Refining a minibinder against a Clostridium DUF2750 protein

The starting design is a helical minibinder of 76 residues that lies against the strands and loops of its target, a DUF2750 domain-containing protein from Clostridium. All structures and changes in binding described here come from computation, not experiment.

Target sequence: MQLDEYSMIFSKMLYSAFPEFEQYQQIREYSGLNEAYLIIEIPSPSNKDNVLWISTCDEEITVGFDWYHTHFGYSETDEEDFKIAIDHIREILEEKIAIVIIKKNDSWVRSSIIRDKDLPLLNEDETLDLKSWNGTYFN

Starting design: EIARYYRRIPIEQRARIRYAVLLLKENPDEGIELLRNIIREAVEKNDRFGLQDVVNRLEAKGGMDDLVAEVQAVLR

Co-folded model of the target and the binder:
């Protein structure tokens, strides 16, 4: 099973920017097709349960960290989308952003990123969990 | 493991949301109509995973600040 062309091109750019990511490569097959897409899953150094994950499924880049995700696929070219996705990954690794996870009664209700230390307001019975790659964004 | 809430969005729903957001580029009126139907259905079903995916895709697309704020208010 080999990567589809979209995934293969992205992986080349991704590993050029982050050579260490290649060791985490997983290849996932499309059901009923002779092609595959890329999955990367990297536990963060601050907490092994906080996983950076990247997917190329359906010719779209999805980047997530724990209970957060976003998508890339809205530029004029795939290469532009790939650069934007790689820049977003870099922002996560460099702690330019952190993840805000809001729960109610231990259940997830919404997630977002934060670039400033201004935390969102919480509703009744909501709690907030804060996650960053090294666990040092707010220190 | 892929983010827990993203996997809980059914494949057909994820495809529908993605299609609606992509449609904004070439057929804005049709894309908005489809998105508002998706949002309305998600609110009726209390589908927070779908609503969060709509927000995340619209933020990634850009230029949809008013609609993003509307869905975020529903999530709040």

The binder's N-terminal loop rests on target W53 and W67. Its first helix reaches target D58, E60 and Y74, while its third helix runs from target W108 past H69 and H71 to Y74. Each candidate is made from the current lead, initially the starting design, and compared with it.

The K25E variant is set against the current lead, and its predicted binding is far inferior. Binder K25, in the first helix, has no steady target contact, yet the variant has no reliable pose. The contacts do not explain this, although reversing a charge near target E76 may cause repulsion.

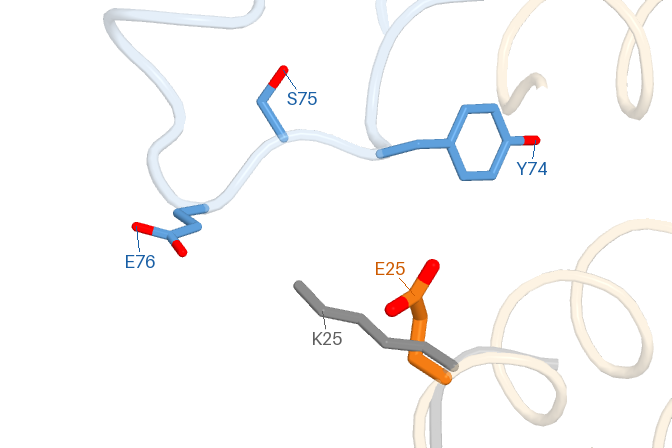
K25E overlaid on the earlier pose near target Y74, S75 and E76, with the old side chain gray, the new one orange and target residues blue. Dashes in these pictures mark polar contacts in a single prediction; only those that persist from model to model count as bonds in the text.

With D53T, predicted binding goes down sharply. Binder D53, in the third helix, hydrogen-bonds to target H69 and H71, whereas the threonine variant cannot be placed with confidence. A lone hydroxyl is probably a poor substitute for a carboxylate that bridges the histidines.

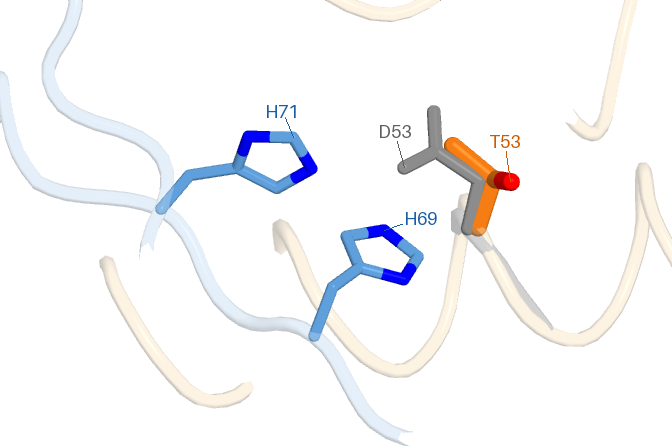
D53T overlaid on the earlier pose, with target H69 and H71.

When A60D is tried, binding drops steeply, per the model. Binder A60, farther along that helix, packs against target Y74, and aspartate leaves the pose uncertain. A larger, charged group probably fits badly against the ring.

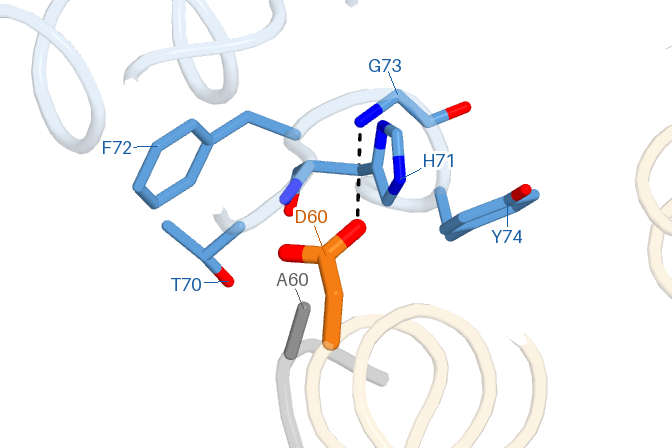
A60D beside target T70, H71, F72, G73 and Y74.

Against the current lead, R57Q is predicted to bind far more weakly, with no dependable pose. Binder R57, also in the third helix, forms a salt bridge with target E60, lies against H71 and hydrogen-bonds to Y74. Glutamine remains polar but lacks the charge and reach these contacts seem to need.

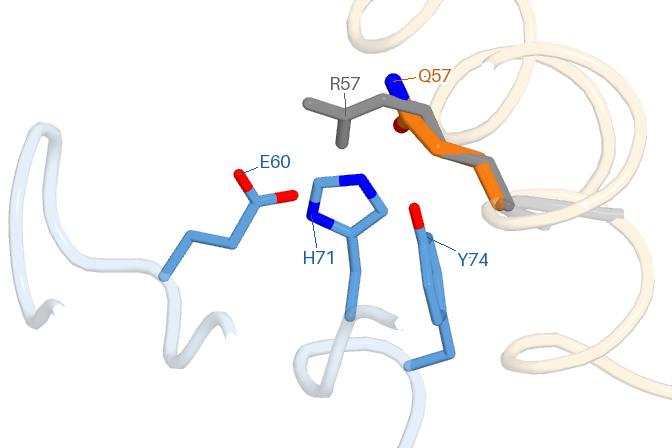
R57Q overlaid on the earlier pose, with target E60, H71 and Y74.

For A3P+Q52N+A60S, computed binding goes down a long way. Binder P3 touches target W53 as alanine did, and S60 adds hydrogen bonds to target T70 and the H71 backbone. However, the shorter N52 loses glutamine's bond to the target S111 backbone, the pose shifts, and binder Y5 loses its bond to target H69. No single edit can be blamed.

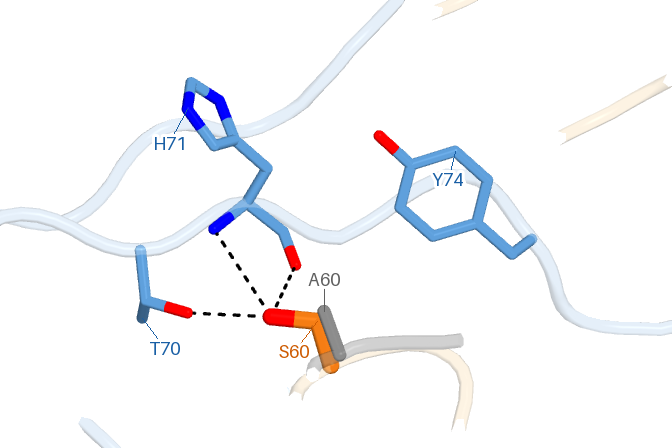
A60S with target T70, H71 and Y74.

Trying Q52I makes modelled binding fall heavily. Binder Q52, in the third helix, lies on target W108 while bonding to the S111 backbone. Isoleucine's branched side chain cannot hydrogen-bond, which may be why no convincing pose emerges.

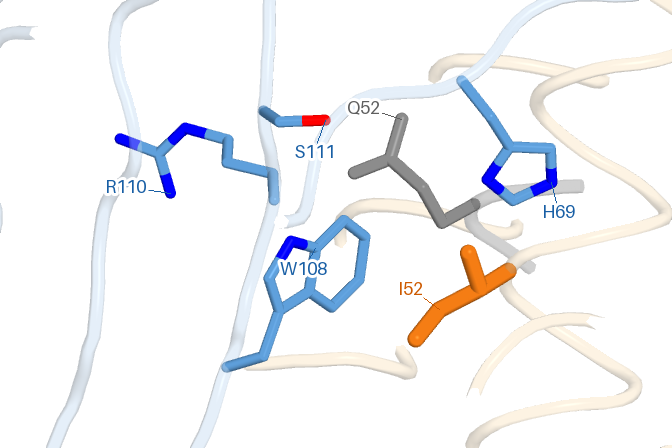
Q52I near target H69, W108, R110 and S111.

The R57Y variant also compares very poorly with the current lead in predicted binding, and its placement is uncertain. Tyrosine could in principle pack and hydrogen-bond, but like glutamine it cannot form arginine's salt bridge with target E60. Together, these results suggest that the positive charge matters.

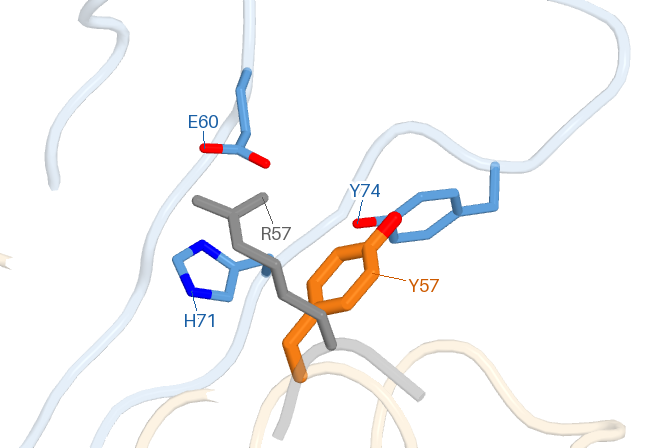
R57Y overlaid on the earlier pose, with target E60, H71 and Y74.

With Y5F, predicted binding stays about the same, and the edit is not kept. Binder Y5, in the N-terminal loop, touches target W67, Y68, H69 and W108. Phenylalanine gives up the Y68 contact and a hydrogen bond to H69, while binder R48 gains contact with target W108. The hydroxyl appears dispensable.

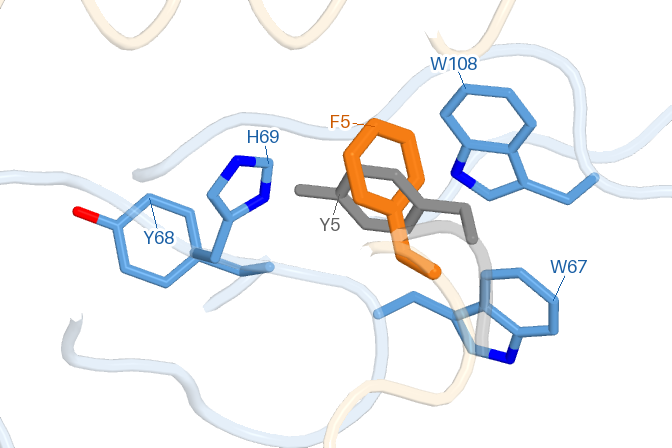
Y5F among target W67, Y68, H69 and W108.

When Q52M is tried, binding drops greatly in the model, and no trustworthy pose remains. Methionine is unbranched and close to glutamine in length, so shape alone seems insufficient here. The amide that bonds to the target S111 backbone is the likely missing feature.

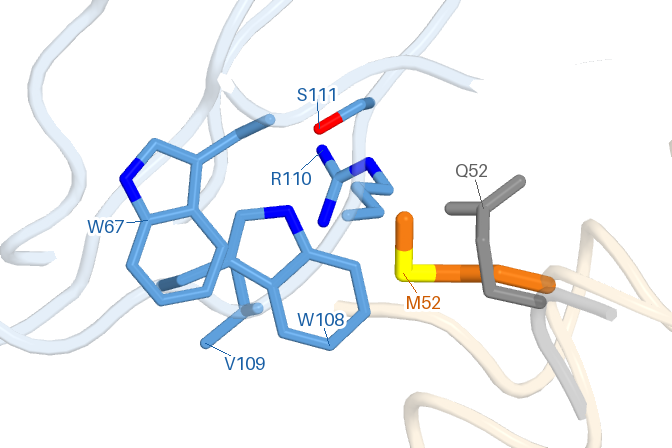
Q52M overlaid on the earlier pose, with target W67, W108, V109, R110 and S111.

Set against the current lead, Y5P shows superior predicted binding and replaces it. Proline keeps tyrosine's packing on target W67 and W108 but leaves Y68 and H69, and binder I2 loses its contacts with target I39 and E41. Lost contacts do not explain a gain. Proline may instead stiffen the loop while offering the tryptophans a compact nonpolar surface.

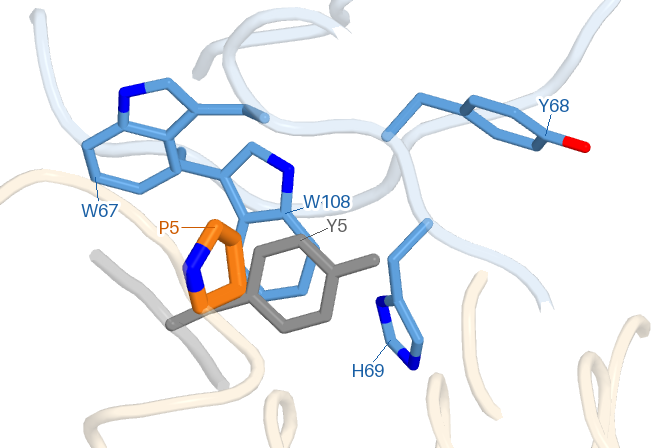
Y5P with target W67, Y68, H69 and W108.

With R4Q, predicted binding goes up, and this candidate becomes the current lead. Binder R4 by now rests on target W53. Glutamine keeps that packing and adds a hydrogen bond to the same residue, a plausible source of the gain.

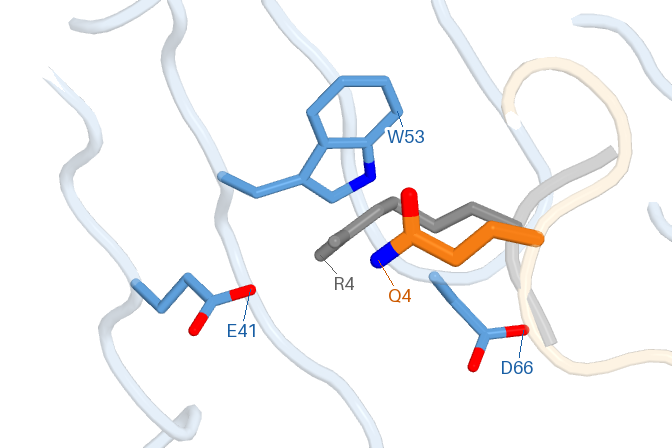
R4Q near target E41, W53 and D66.

Trying P5E+Q52M+D53E lowers modelled binding greatly. Binder E5 still touches target W67 and W108, and E53 still bonds to target H69 and H71, but M52 lacks the bond to the target S111 backbone. The loop also rearranges, breaking binder A3's backbone bond to target W67. The result agrees with Q52M alone, though the other edits may contribute.

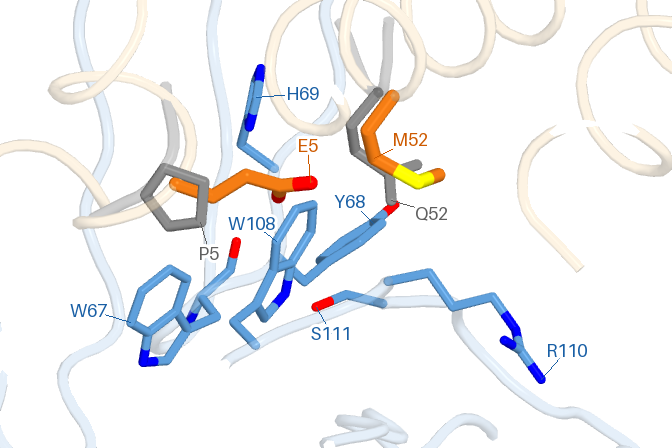
P5E and Q52M with target W67, Y68, H69, W108, R110 and S111.

The A3P variant is predicted to bind less well than the current lead. Binder A3 makes a backbone hydrogen bond to target W67, whereas proline only grazes that residue. Proline has no backbone NH and restricts the chain's shape, either of which could account for the loss.

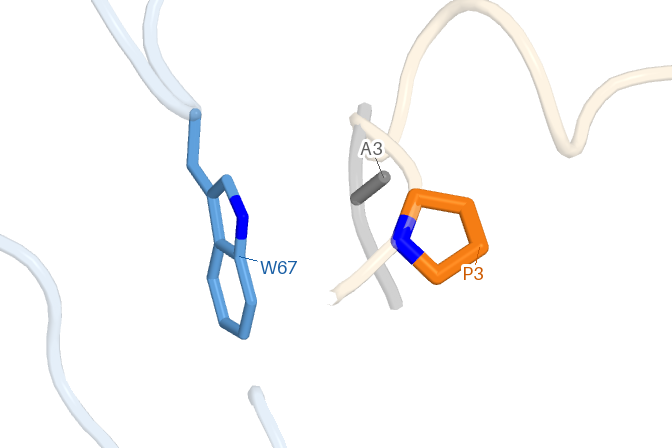
A3P beside target W67.

For I2F+A3P+F49P, expected binding goes down sharply. Binder I2 brushes target W67, A3 bonds to it, and F49 packs on target W108, but none of their replacements holds a steady contact. The pose shifts, and binder R57 loses its bond to target Y74. Proline may disturb the third helix, but its effect is not isolated.

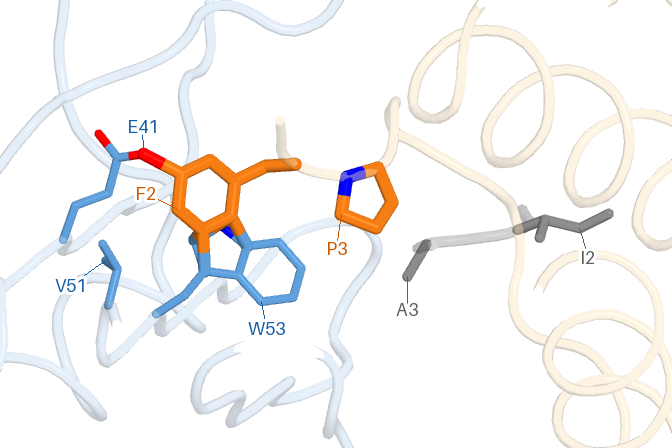
I2F and A3P near target E41, V51 and W53, with the old binder overlaid on the new pose.

When P28V is tried, modelled binding holds steady, so the current lead stands. Neither residue at this position in the second helix has a steady target contact. Changes elsewhere, including a new bond from binder K25 to the target Y74 backbone, bring no clear benefit.

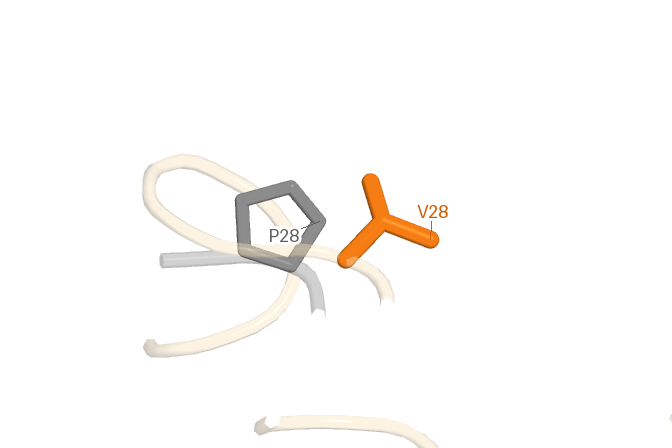
P28V, with no target residue close enough to draw.

Compared with the current lead, E1N+Q4P+A15H has superior predicted binding and is carried forward. Binder N1, like E1, has no steady contact. P4 stays on target W53 without glutamine's hydrogen bond, while H15 in the first helix bonds to target D58, which alanine did not reach. Binder R7 gains packing on target W53, and binder A3 loses its bond to target W67. The histidine bond and a stiffer loop may both help, but their effects cannot be separated.

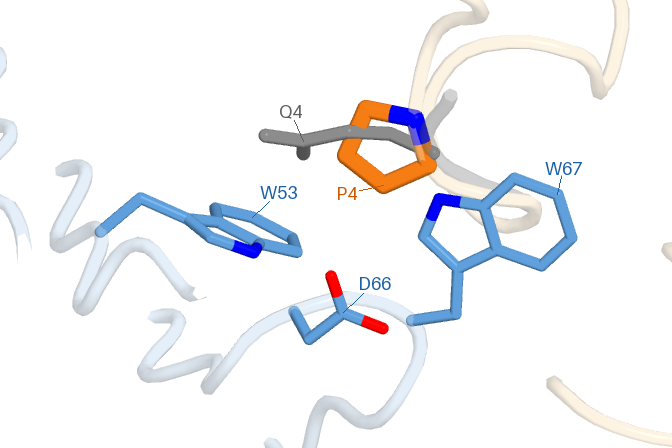
Q4P with target W53, D66 and W67.

With I2V+A3K+R18K, predicted binding goes down. Binder K3 gains a salt bridge with target D66, but the smaller V2 retains little of isoleucine's packing on target W67. In the first helix, K18 turns toward target G73 and Y74, giving up arginine's salt bridge with target E60 and bond to the D58 backbone. These losses may together outweigh the new contacts.

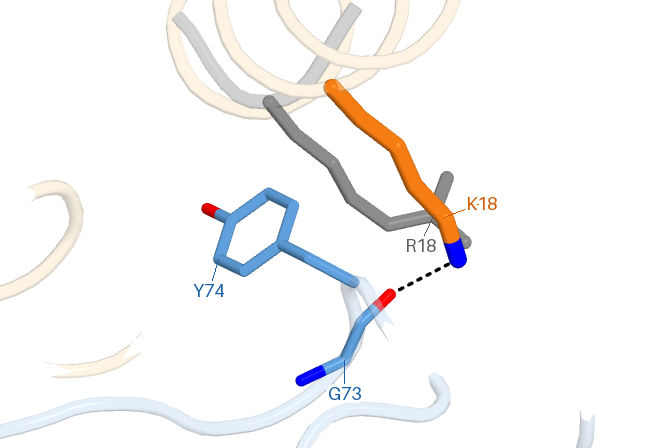
R18K near target G73 and Y74, with the old binder overlaid on the new pose.

Trying V74H leaves modelled binding about level, and the edit is set aside. Neither valine nor histidine at this position in the binder's fourth helix holds a target contact. Neighboring L75 gains a backbone bond to target R110, without evident benefit.

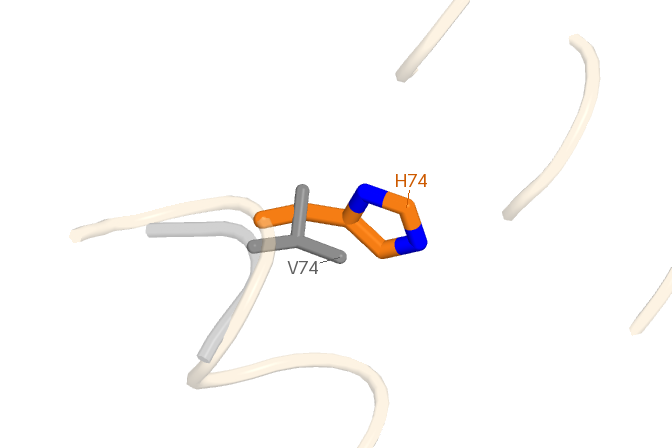
V74H, with no target residue near enough to show.

The N1R variant is indistinguishable from the current lead in predicted binding and is not kept. Neither side chain engages the target steadily, so the added charge at the binder's tip seems to find no lasting partner.

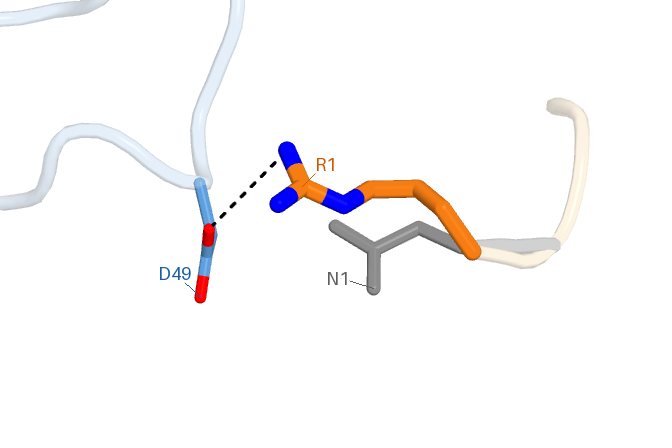
N1R near target D49.

The best design overall is thus the E1N+Q4P+A15H candidate, which differs from the start by E1N+R4P+Y5P+A15H. It is predicted to bind far better than the starting design, with a confidently modelled interface.

Final design: NIAPPYRRIPIEQRHRIRYAVLLLKENPDEGIELLRNIIREAVEKNDRFGLQDVVNRLEAKGGMDDLVAEVQAVLR

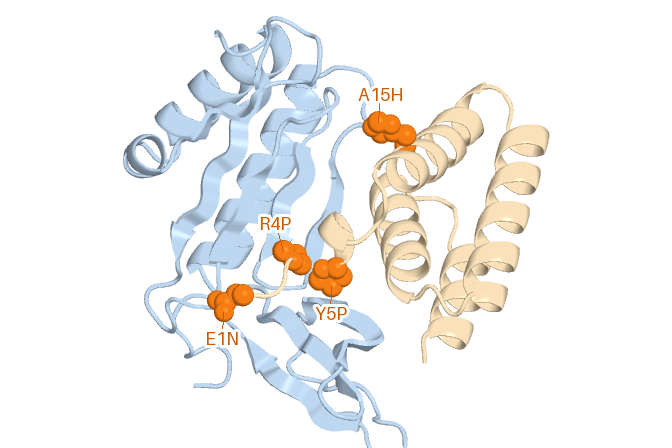
The final complex, with the target pale blue, the binder pale orange and side chains that differ from the start as orange spheres.

The predictions favor a binder that preserves the polar contacts of its third helix. These call for glutamine at 52 to reach the target S111 backbone, aspartate at 53 for target H69 and H71, and arginine at 57 for target E60 and Y74. A small alanine at binder position 60 suits target Y74. Binder Y6, F49 and N56 also line the interface, though none is tested alone.

In the N-terminal loop, the predictions favor compact packing on the target's tryptophans, with proline at 5 against W67 and W108, and glutamine or proline at 4 against W53. Binder H15 and R18 suit the acidic loop around target D58 and E60, although the evidence for them and for P4 comes from combined edits. The changes to avoid are proline at binder position 3, acidic residues at 25 or 60, nonpolar replacements at 52, threonine at 53 and loss of the positive charge at 57.